Q: How does a binder grip a surface that offers greasy strand side chains and exposed strand backbone, with lysines close by and small, glycine-containing loops at the edge? The target is a Transcription elongation factor GreA/GreB C-terminal domain-containing protein from candidate-phyla bacteria, and the binder is a nanobody.
Target sequence: MNQKVQTKNNSNSTIKIGIPFTCKNSLGKNYTFTIVPEKDSDIYHNKISAYSALGKAILDKSIGEKTKVEAPGGKYEVKILKILNRYG
Starting nanobody sequence: QVQLVESGGGLVQPGGSLRLSCVASGFTFGATYMNWFRQAPGKEREFVAGVLLGAGFEYYADSVKGRFTVSRDDAKNTVYLQMNSLKPEDTGVYYCKRTSETGAFELWGQGTQVTVSS

Predicted complex (target, then binder):
Amino acid sequence: MNQKVQTKNNSNSTIKIGIPFTCKNSLGKNYTFTIVPEKDSDIYHNKISAYSALGKAILDKSIGEKTKVEAPGGKYEVKILKILNRYG
Amino acid sequence: QVQLVESGGGLVQPGGSLRLSCVASGFTFGATYMNWFRQAPGKEREFVAGVLLGAGFEYYADSVKGRFTVSRDDAKNTVYLQMNSLKPEDTGVYYCKRTSETGAFELWGQGTQVTVSS
Repeated sequence: MNQKVQTKNNSNSTIKIGIPFTCKNSLGKNYTFTIVPEKDSDIYHNKISAYSALGKAILDKSIGEKTKVEAPGGKYEVKILKILNRYG
Repeated sequence: QVQLVESGGGLVQPGGSLRLSCVASGFTFGATYMNWFRQAPGKEREFVAGVLLGAGFEYYADSVKGRFTVSRDDAKNTVYLQMNSLKPEDTGVYYCKRTSETGAFELWGQGTQVTVSS
């Protein structure tokens, strides 16, 4: 069954809690995540905590933006690719 | 008992390859980072590469990009570091480190020596 699809959702193209998005690492490998409140974190289902280093670095960032993640023990870059609809 | 054990170090010529292993035991996984660090004589430990377990997000220090690859075998609770095109400056003791997503827990392995010399 096809759910209702939101086809125009880019007037404010920033990463928000609860909305799936794709990103890539510095070598171009793609990933899909959803930033969630800490109590809902489940990394094996791609739900990362808003309080994690990755979550903090990406929240409120724009599509196309590269940002640095200040993780324990190191820094790395991630590029935000697109926001996904999560109705499914 | 929780521990990390590195292996796979050794002596190799410049341009050669090694694969390091970090086997975790006694640990029930949540969202965690598995990181590789190295320490050359007289230097501080420096970050090399890592992966966010579960999600598989890999990340690398600039000095090793394109030469080193992190991978994992979840069935064996093992993270690997494939090191190609080795240079003398890659010499050092390589440590794996497990860190919780927030940094509240951390655990170091005992290290494995990598020596790159002719």

A: It needs nonpolar groups for the greasy part, hydrogen bonds for the backbone and a negative charge for a lysine. All structures and binding outcomes discussed here are computed, not measured. Residues are numbered straight along each chain, not by an antibody scheme. In the starting model, the binder's CDR2 does most of the work. Its F57 lies against the target's N25, Y31, F33, Y76 and V78, while its E58 forms a salt bridge with target K29 and backbone hydrogen bonds to N25 and Y31. The binder's A31, L52 and A55 all touch target I43.

Q: The first round changes one CDR2 residue. Does F57H impair binding to the target?

A: Yes, binding is predicted to be impaired, so the starting design stays the current lead. The binder's F57 fills a largely nonpolar area between target F33, Y76 and V78. Histidine's ring is smaller and more polar, which probably suits that area less well. The model does not place H57 confidently, so its own contacts can't be described.

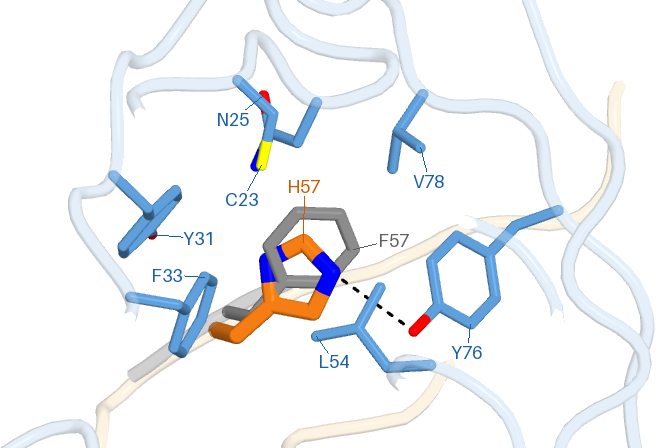
F57H on the binder, with the old side chain in gray, the new one in orange and target residues including Y31, F33, Y76 and V78 in blue. These views use one predicted model apiece and draw its polar contacts as dashes; only those that persist from model to model count as bonds in the text.

Q: Would swapping the current lead for the A31S+G54L variant, with one substitution in CDR1 and one in CDR2, improve the hit?

A: No, it is a predicted setback, and the lead is unchanged. The binder's A31 rests on target I43, and G54 only grazes I43 and Y44. One substitution adds polarity beside an isoleucine; the other adds bulk where there was no side chain. Either could be the cause, and the round can't separate them. Neither new side chain is positioned reliably.

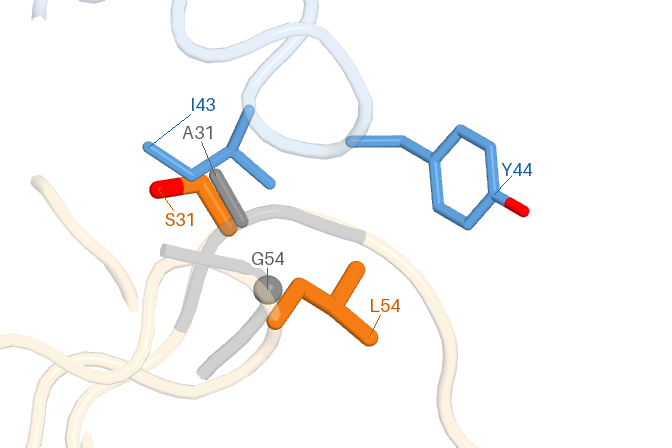
A31S and G54L on the binder, beside target I43 and Y44.

Q: Does the A31D+Y33E+L52I variant bind the target less well than the current lead?

A: Yes, less well, by prediction, and the lead stays put. Before the change, the binder's A31 and L52 sit on target I43, while Y33 lightly touches A53, L54, P72 and Y76. Two of the three substitutions bring negative charge to these mostly nonpolar neighbors, a likely handicap. The share of each is unknown, and the model is unsure where all three new side chains go.

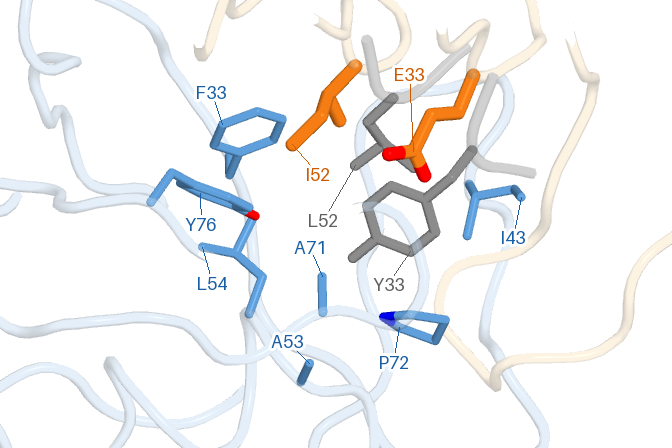
Y33E and L52I on the binder, with target residues including I43, L54, P72 and Y76.

Q: Is F57Y+T99I, pairing a CDR2 substitution with one in CDR3, bad news for binding?

A: No, it is good news: the variant is predicted to bind better and becomes the current lead, carrying both substitutions. The binder's Y57 keeps every packing contact F57 had, and its side chain adds a hydrogen bond to the backbone of target E77. I99 still rests on target P72, as T99 did, but with a less polar side chain. Framework F47 loses its contacts with target G73 and G74. The added hydrogen bond may help, though the two substitutions were not tested apart.

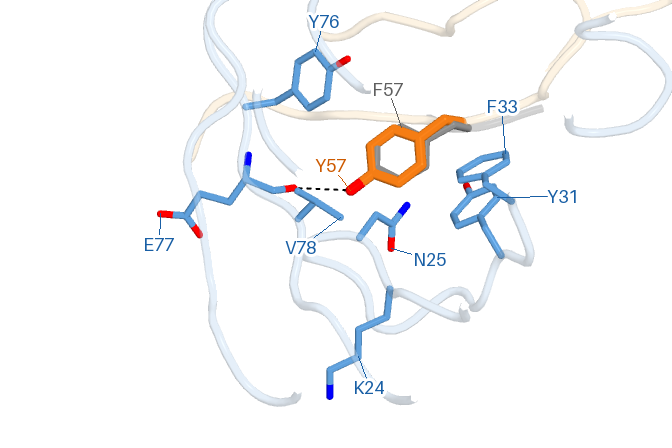
F57Y on the binder, with target residues including K24, Y31, F33, Y76 and E77.

Q: Does Y59F, also in CDR2, impair binding?

A: No, it improves binding, according to the prediction, and F59 joins the lead. The binder's residue 59 lies against target Y76 before and after. Y59's hydroxyl made no listed bond to the target, so losing it costs nothing visible and leaves a less polar ring on an aromatic neighbor. Nearby, the binder's Y33 now packs on and hydrogen-bonds to Y76, while giving up its packing on P72.

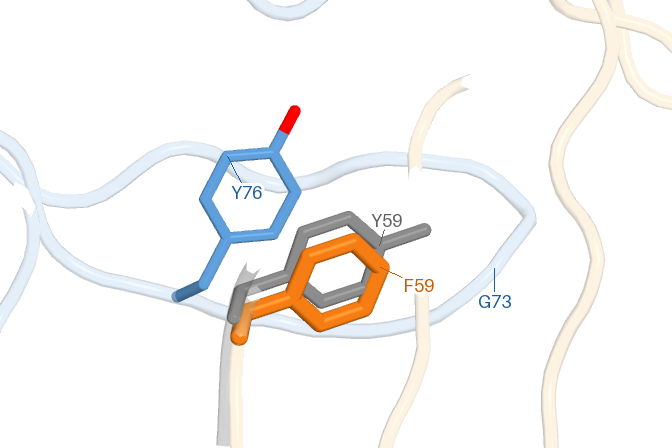
Y59F on the binder, beside target G73 and Y76.

Q: Would swapping the current lead for the A55T+T102N variant improve the hit?

A: No, it's a predicted lateral change, and neither substitution is carried forward. In CDR2, the binder's T55 touches target F33 and I43 just as A55 did. In CDR3, N102 grazes P72 as lightly as T102. With the contacts preserved, a level result is unsurprising.

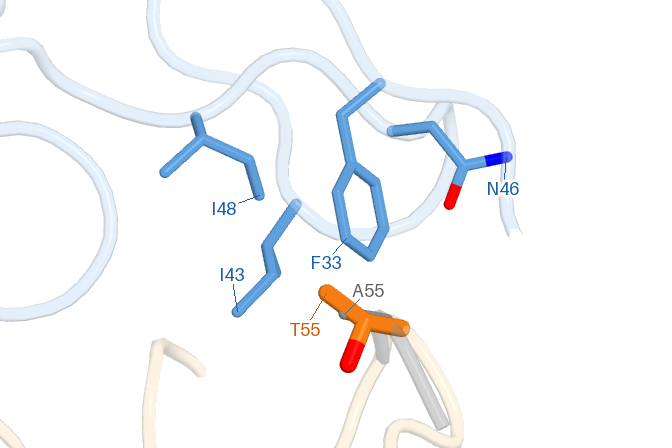
A55T on the binder, with target F33, I43, N46 and I48.

Q: Does the T32Y variant, changed in CDR1, bind the target less well than the current lead?

A: No, just as well, the prediction says, so the lead is kept. Neither T32 nor Y32 on the binder has a lasting contact with the target. A large aromatic ring does little for an interface it doesn't reach.

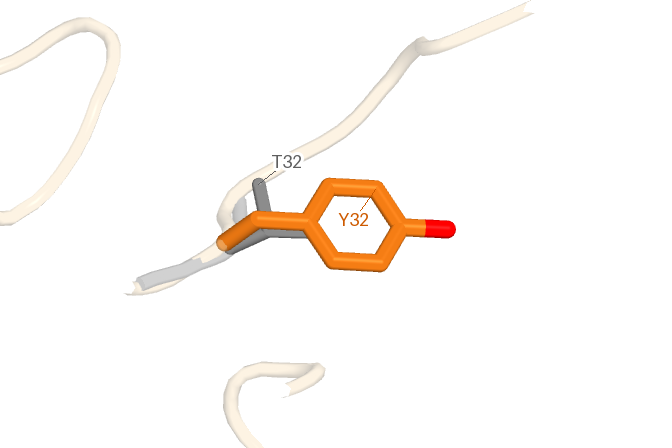
T32Y on the binder, where no target residue is close enough to be drawn.

Q: Is E58T, in the middle of CDR2, bad news for binding?

A: Yes, very bad news: binding is predicted to be far weaker, and E58 stays in the lead. The binder's E58 pairs its negative charge with target K29. T58 has no charge, so that salt bridge is gone. The backbone hydrogen bonds to target N25 and Y31 survive, and T58 gains another hydrogen bond with N25, but this evidently doesn't compensate. The binder's Y57 also loses a side-chain hydrogen bond to the backbone of K24. Losing the charge pair is the likeliest reason.

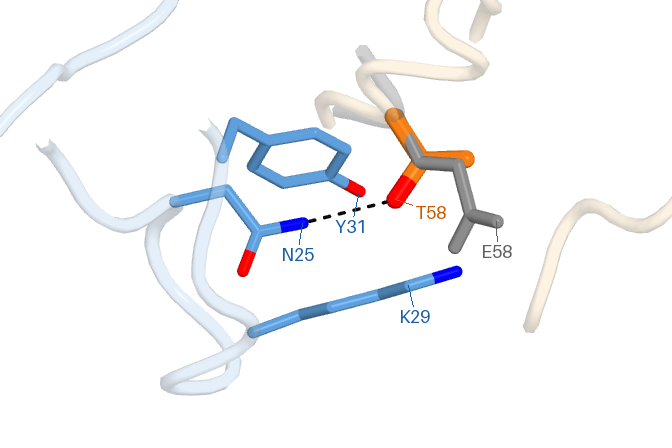
E58T on the binder, with target N25, K29 and Y31.

Q: Does L53Y+Y57W, a pair of CDR2 substitutions, impair binding?

A: Yes, binding is predicted to be severely impaired, and the lead is unchanged. The binder's Y57 packs among target N25, Y31, F33, Y76 and V78 and hydrogen-bonds to the backbone of K24 and E77. Tryptophan is larger and may not fit the same space. L53 only brushes target I43 and Y44, so its part is harder to judge. Both new side chains are modelled without confidence, and the pair can't be untangled.

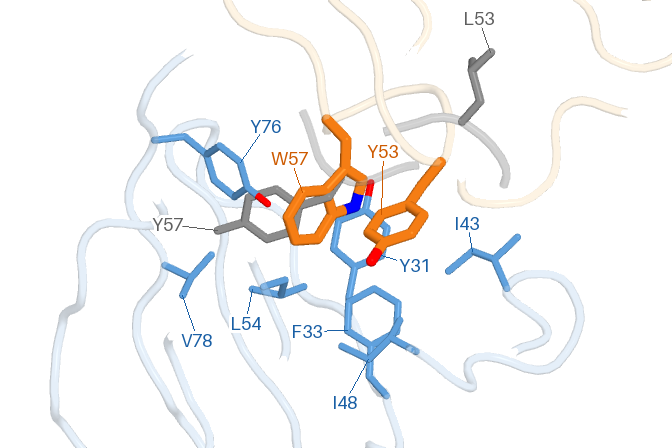
L53Y and Y57W on the binder, with target residues including Y31, F33, I43, Y76 and V78.

Q: Would swapping the current lead for the L52A+G103S variant improve the hit?

A: No, it's a large predicted setback, so the lead remains. The binder's L52, in CDR2, packs on target I43, and alanine offers much less nonpolar surface there. That may explain the loss, but G103S in CDR3, where the glycine only skims target P72, changed at the same time. The model gives no dependable position for either replacement.

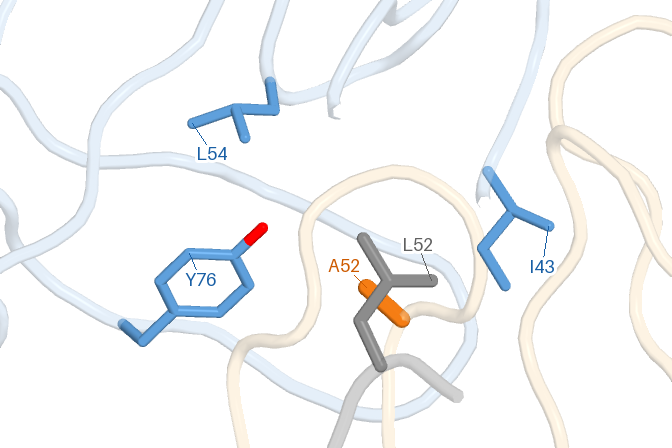
L52A on the binder, with target I43, L54 and Y76.

Q: Does the T102N variant, this time on its own, bind the target less well than the current lead?

A: No, just as well, by prediction, and T102 is retained. Threonine and asparagine are both polar and uncharged, and each makes only a glancing contact with target P72. This CDR3 position seems to have little influence on the interface, at least for this exchange.

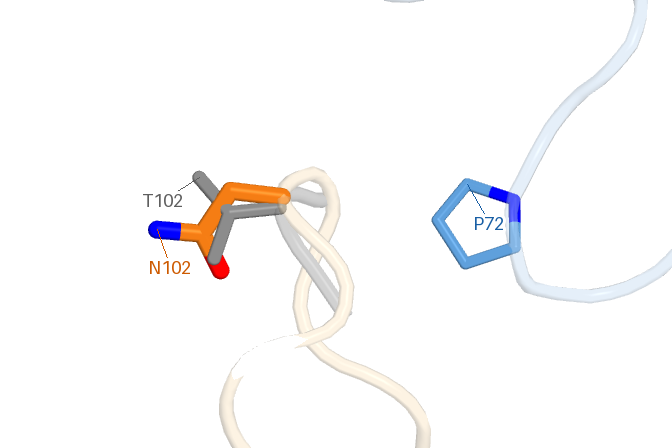
T102N on the binder, beside target P72.

Q: Is G54D+S100T, split between CDR2 and CDR3, bad news for binding?

A: Yes, the forecast is much weaker binding, and the lead stands. The binder's G54 lies close to target I43 and Y44; aspartate adds both size and charge there, which may be poorly tolerated. S100 makes only slight contact with target P72, and threonine is a modest enlargement. The fault could lie with either, and neither new side chain has a trustworthy placement.

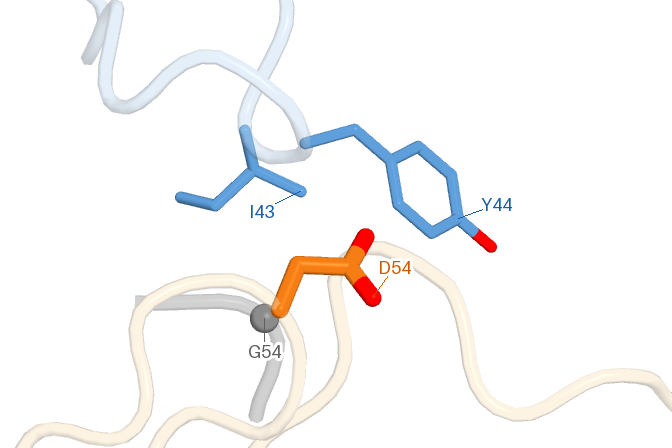
G54D on the binder, beside target I43 and Y44.

Q: Does F59M+I99Y impair binding?

A: Yes, severely, according to the prediction, so F59 and I99 stay. The binder's M59 still packs on target Y76, but Y99 loses the contact I99 had with P72. Y33 also loses its packing on A71 and Y76 and its hydrogen bond to Y76. New contacts appear elsewhere, including one from binder F47 to target G73 and a hydrogen bond from E101 to S41. The larger, more polar Y99 may suit its old place poorly, but the round can't rule out a cost from M59.

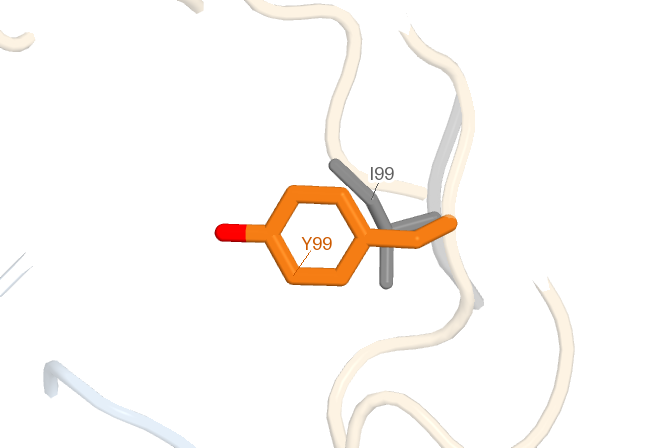
I99Y on the binder, with the old binder laid onto the new pose and no target residue close enough to be drawn.

Q: Would swapping the current lead for the G54T+A55P variant, with neighboring CDR2 substitutions, improve the hit?

A: No, a large setback is predicted, and the lead is unchanged. The binder's G54 grazes target I43 and Y44, while A55 packs on F33 and I43. Threonine adds bulk at the glycine position, one possible reason for the loss. The effect of proline can't be separated from it, and the model is not confident about either side chain.

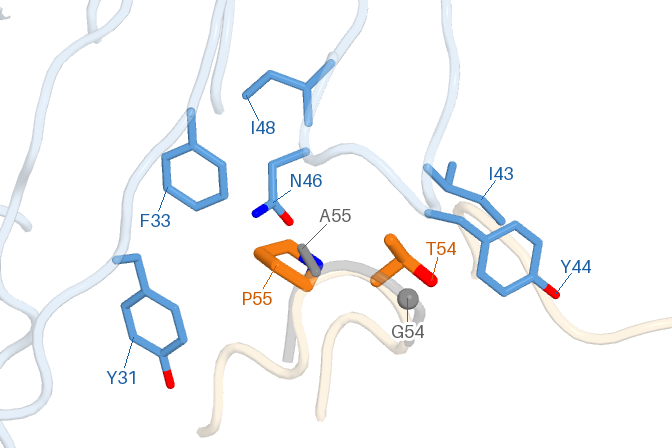
G54T and A55P on the binder, with target residues including F33, I43 and Y44.

Q: Does the F29S+L52I+A55T variant bind the target less well than the current lead?

A: No, it is predicted to bind better, and all three substitutions enter the lead. In CDR1, neither F29 nor S29 has a steady target contact. In CDR2, the binder's I52 leaves I43 and lightly touches target L54 and Y76. T55 keeps its packing on F33 and I43, and its backbone now hydrogen-bonds with that of I43. The binder's E101 also gains a side-chain hydrogen bond to the backbone of A53, and F59 reaches G73. Against that, Y33 loses its packing on and hydrogen bond to Y76, and Y57 loses its bond to the backbone of K24. The contacts are mixed, so they don't show which substitution matters most.

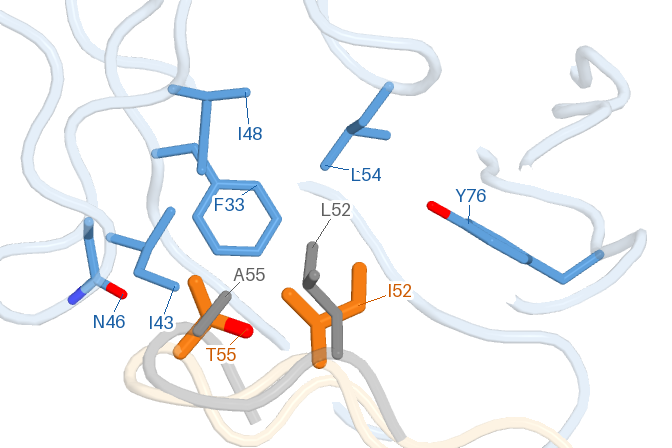
L52I and A55T on the binder, with target residues including F33, I43, L54 and Y76.

Q: Is N35S+E101L+G103I, with one substitution in CDR1 and two in CDR3, bad news for binding?

A: Yes, very bad news by prediction, so none is adopted. The binder's S35 keeps the side-chain hydrogen bond to the backbone of target G73 that N35 made, and also packs on that glycine. L101, however, loses E101's packing on S52 and its hydrogen bond to the backbone of A53. Leucine's nonpolar side chain cannot make that bond, a plausible source of trouble. I103 has no steady contact, and the backbone bond between binder T55 and target I43 disappears. The three effects remain entangled.

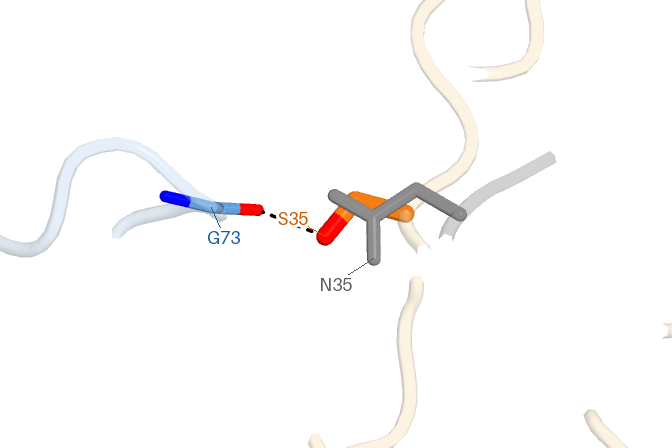
N35S on the binder, beside target G73.

Q: Does Y33N, in CDR1, impair binding?

A: Yes, the prediction is a severe loss, and Y33 is kept. The binder's Y33 packs on target A71 and G73; N33 has no lasting contact. Asparagine is smaller, more polar and lacks an aromatic ring, so it probably can't cover the same surface. Other bonds go too: T55 to the backbone of I43, and E101 to the backbone of A53. New packing by the binder's T32, F37 and F47 doesn't appear to make up for this.

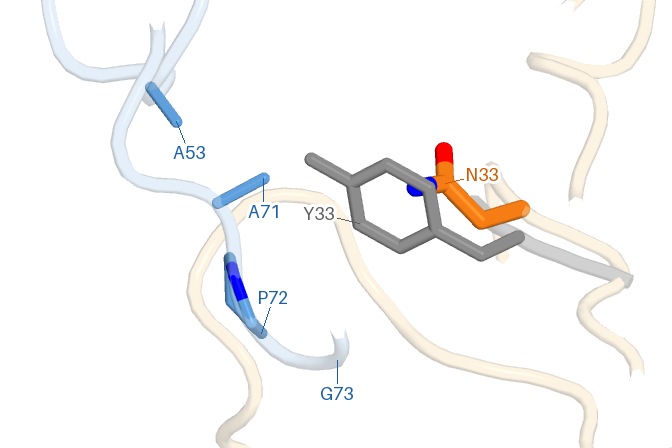
Y33N on the binder, with target A53, A71, P72 and G73.

Q: Would swapping the current lead for the G54L variant improve the hit?

A: No, it's a large predicted setback, and G54 remains. Here the CDR2 glycine changes alone, so the loss belongs to this substitution. The binder's G54 just skims target I43 and Y44, and leucine's bulk is probably hard to accommodate. The model doesn't settle on a position for L54.

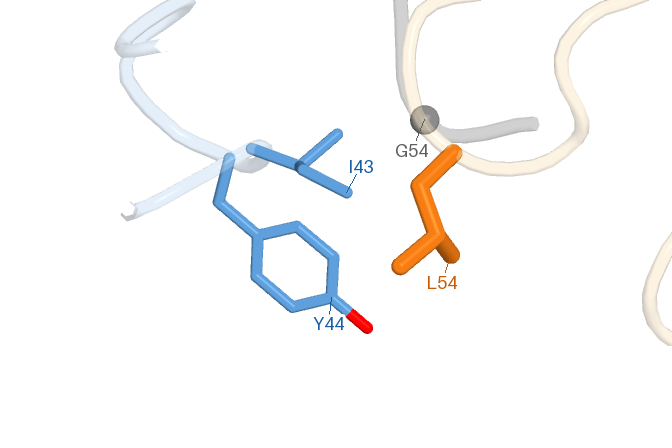
G54L on the binder, beside target I43 and Y44.

Q: Which design comes out best overall, and how does it differ from the start?

A: It is the lead carrying F29S, L52I, A55T, F57Y, Y59F and T99I. It is predicted to bind far better than the starting design, though its modelled interface is only moderately confident.
Final nanobody sequence: QVQLVESGGGLVQPGGSLRLSCVASGFTSGATYMNWFRQAPGKEREFVAGVILGTGYEFYADSVKGRFTVSRDDAKNTVYLQMNSLKPEDTGVYYCKRISETGAFELWGQGTQVTVSS

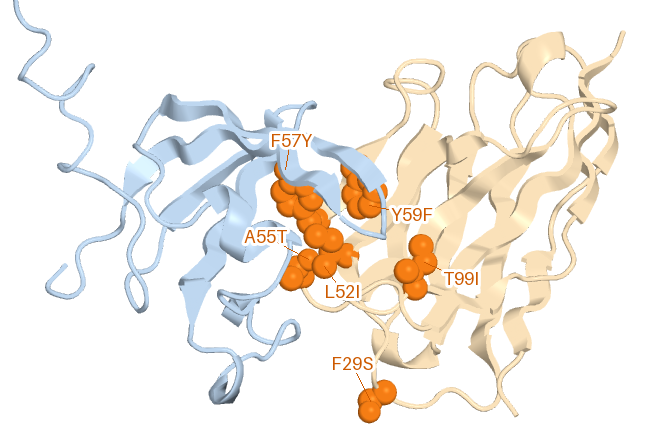
The whole final complex, with the target in pale blue, the binder in pale orange and the side chains that differ from the start as orange spheres.

Q: What does this target want from a binder?

A: The predictions favor a CDR2 built around an aromatic residue at 57 that can also hydrogen-bond. Tyrosine there packs among target N25, Y31, F33, Y76 and V78 and bonds to the backbone of E77. Histidine does worse, and tryptophan fares badly in a pair. Next to it, position 58 calls for a negative charge to meet target K29; neutral threonine is costly even with the backbone bonds intact.

Position 59 favors phenylalanine over tyrosine against target Y76. Position 33 favors a tyrosine, as asparagine loses its contact with A71 and G73. Position 54 is best left as glycine: leucine alone is predicted to be very harmful, and the rounds with aspartate or threonine there also fail, though with partners.

Other lessons are less certain. Position 52 seems to want a branched nonpolar side chain rather than a small one, and 55 accepts threonine. At 99, isoleucine on target P72 appears in the best design, while tyrosine appears in a losing pair. An acidic residue at 101 looks worth keeping for its contacts with S52 and the backbone of A53. Positions 32 and 102 make little difference in the exchanges tried. Overall, the predictions favor matching the greasy patch with well-sized nonpolar or aromatic groups, keeping the charge opposite K29, and avoiding added bulk at G54.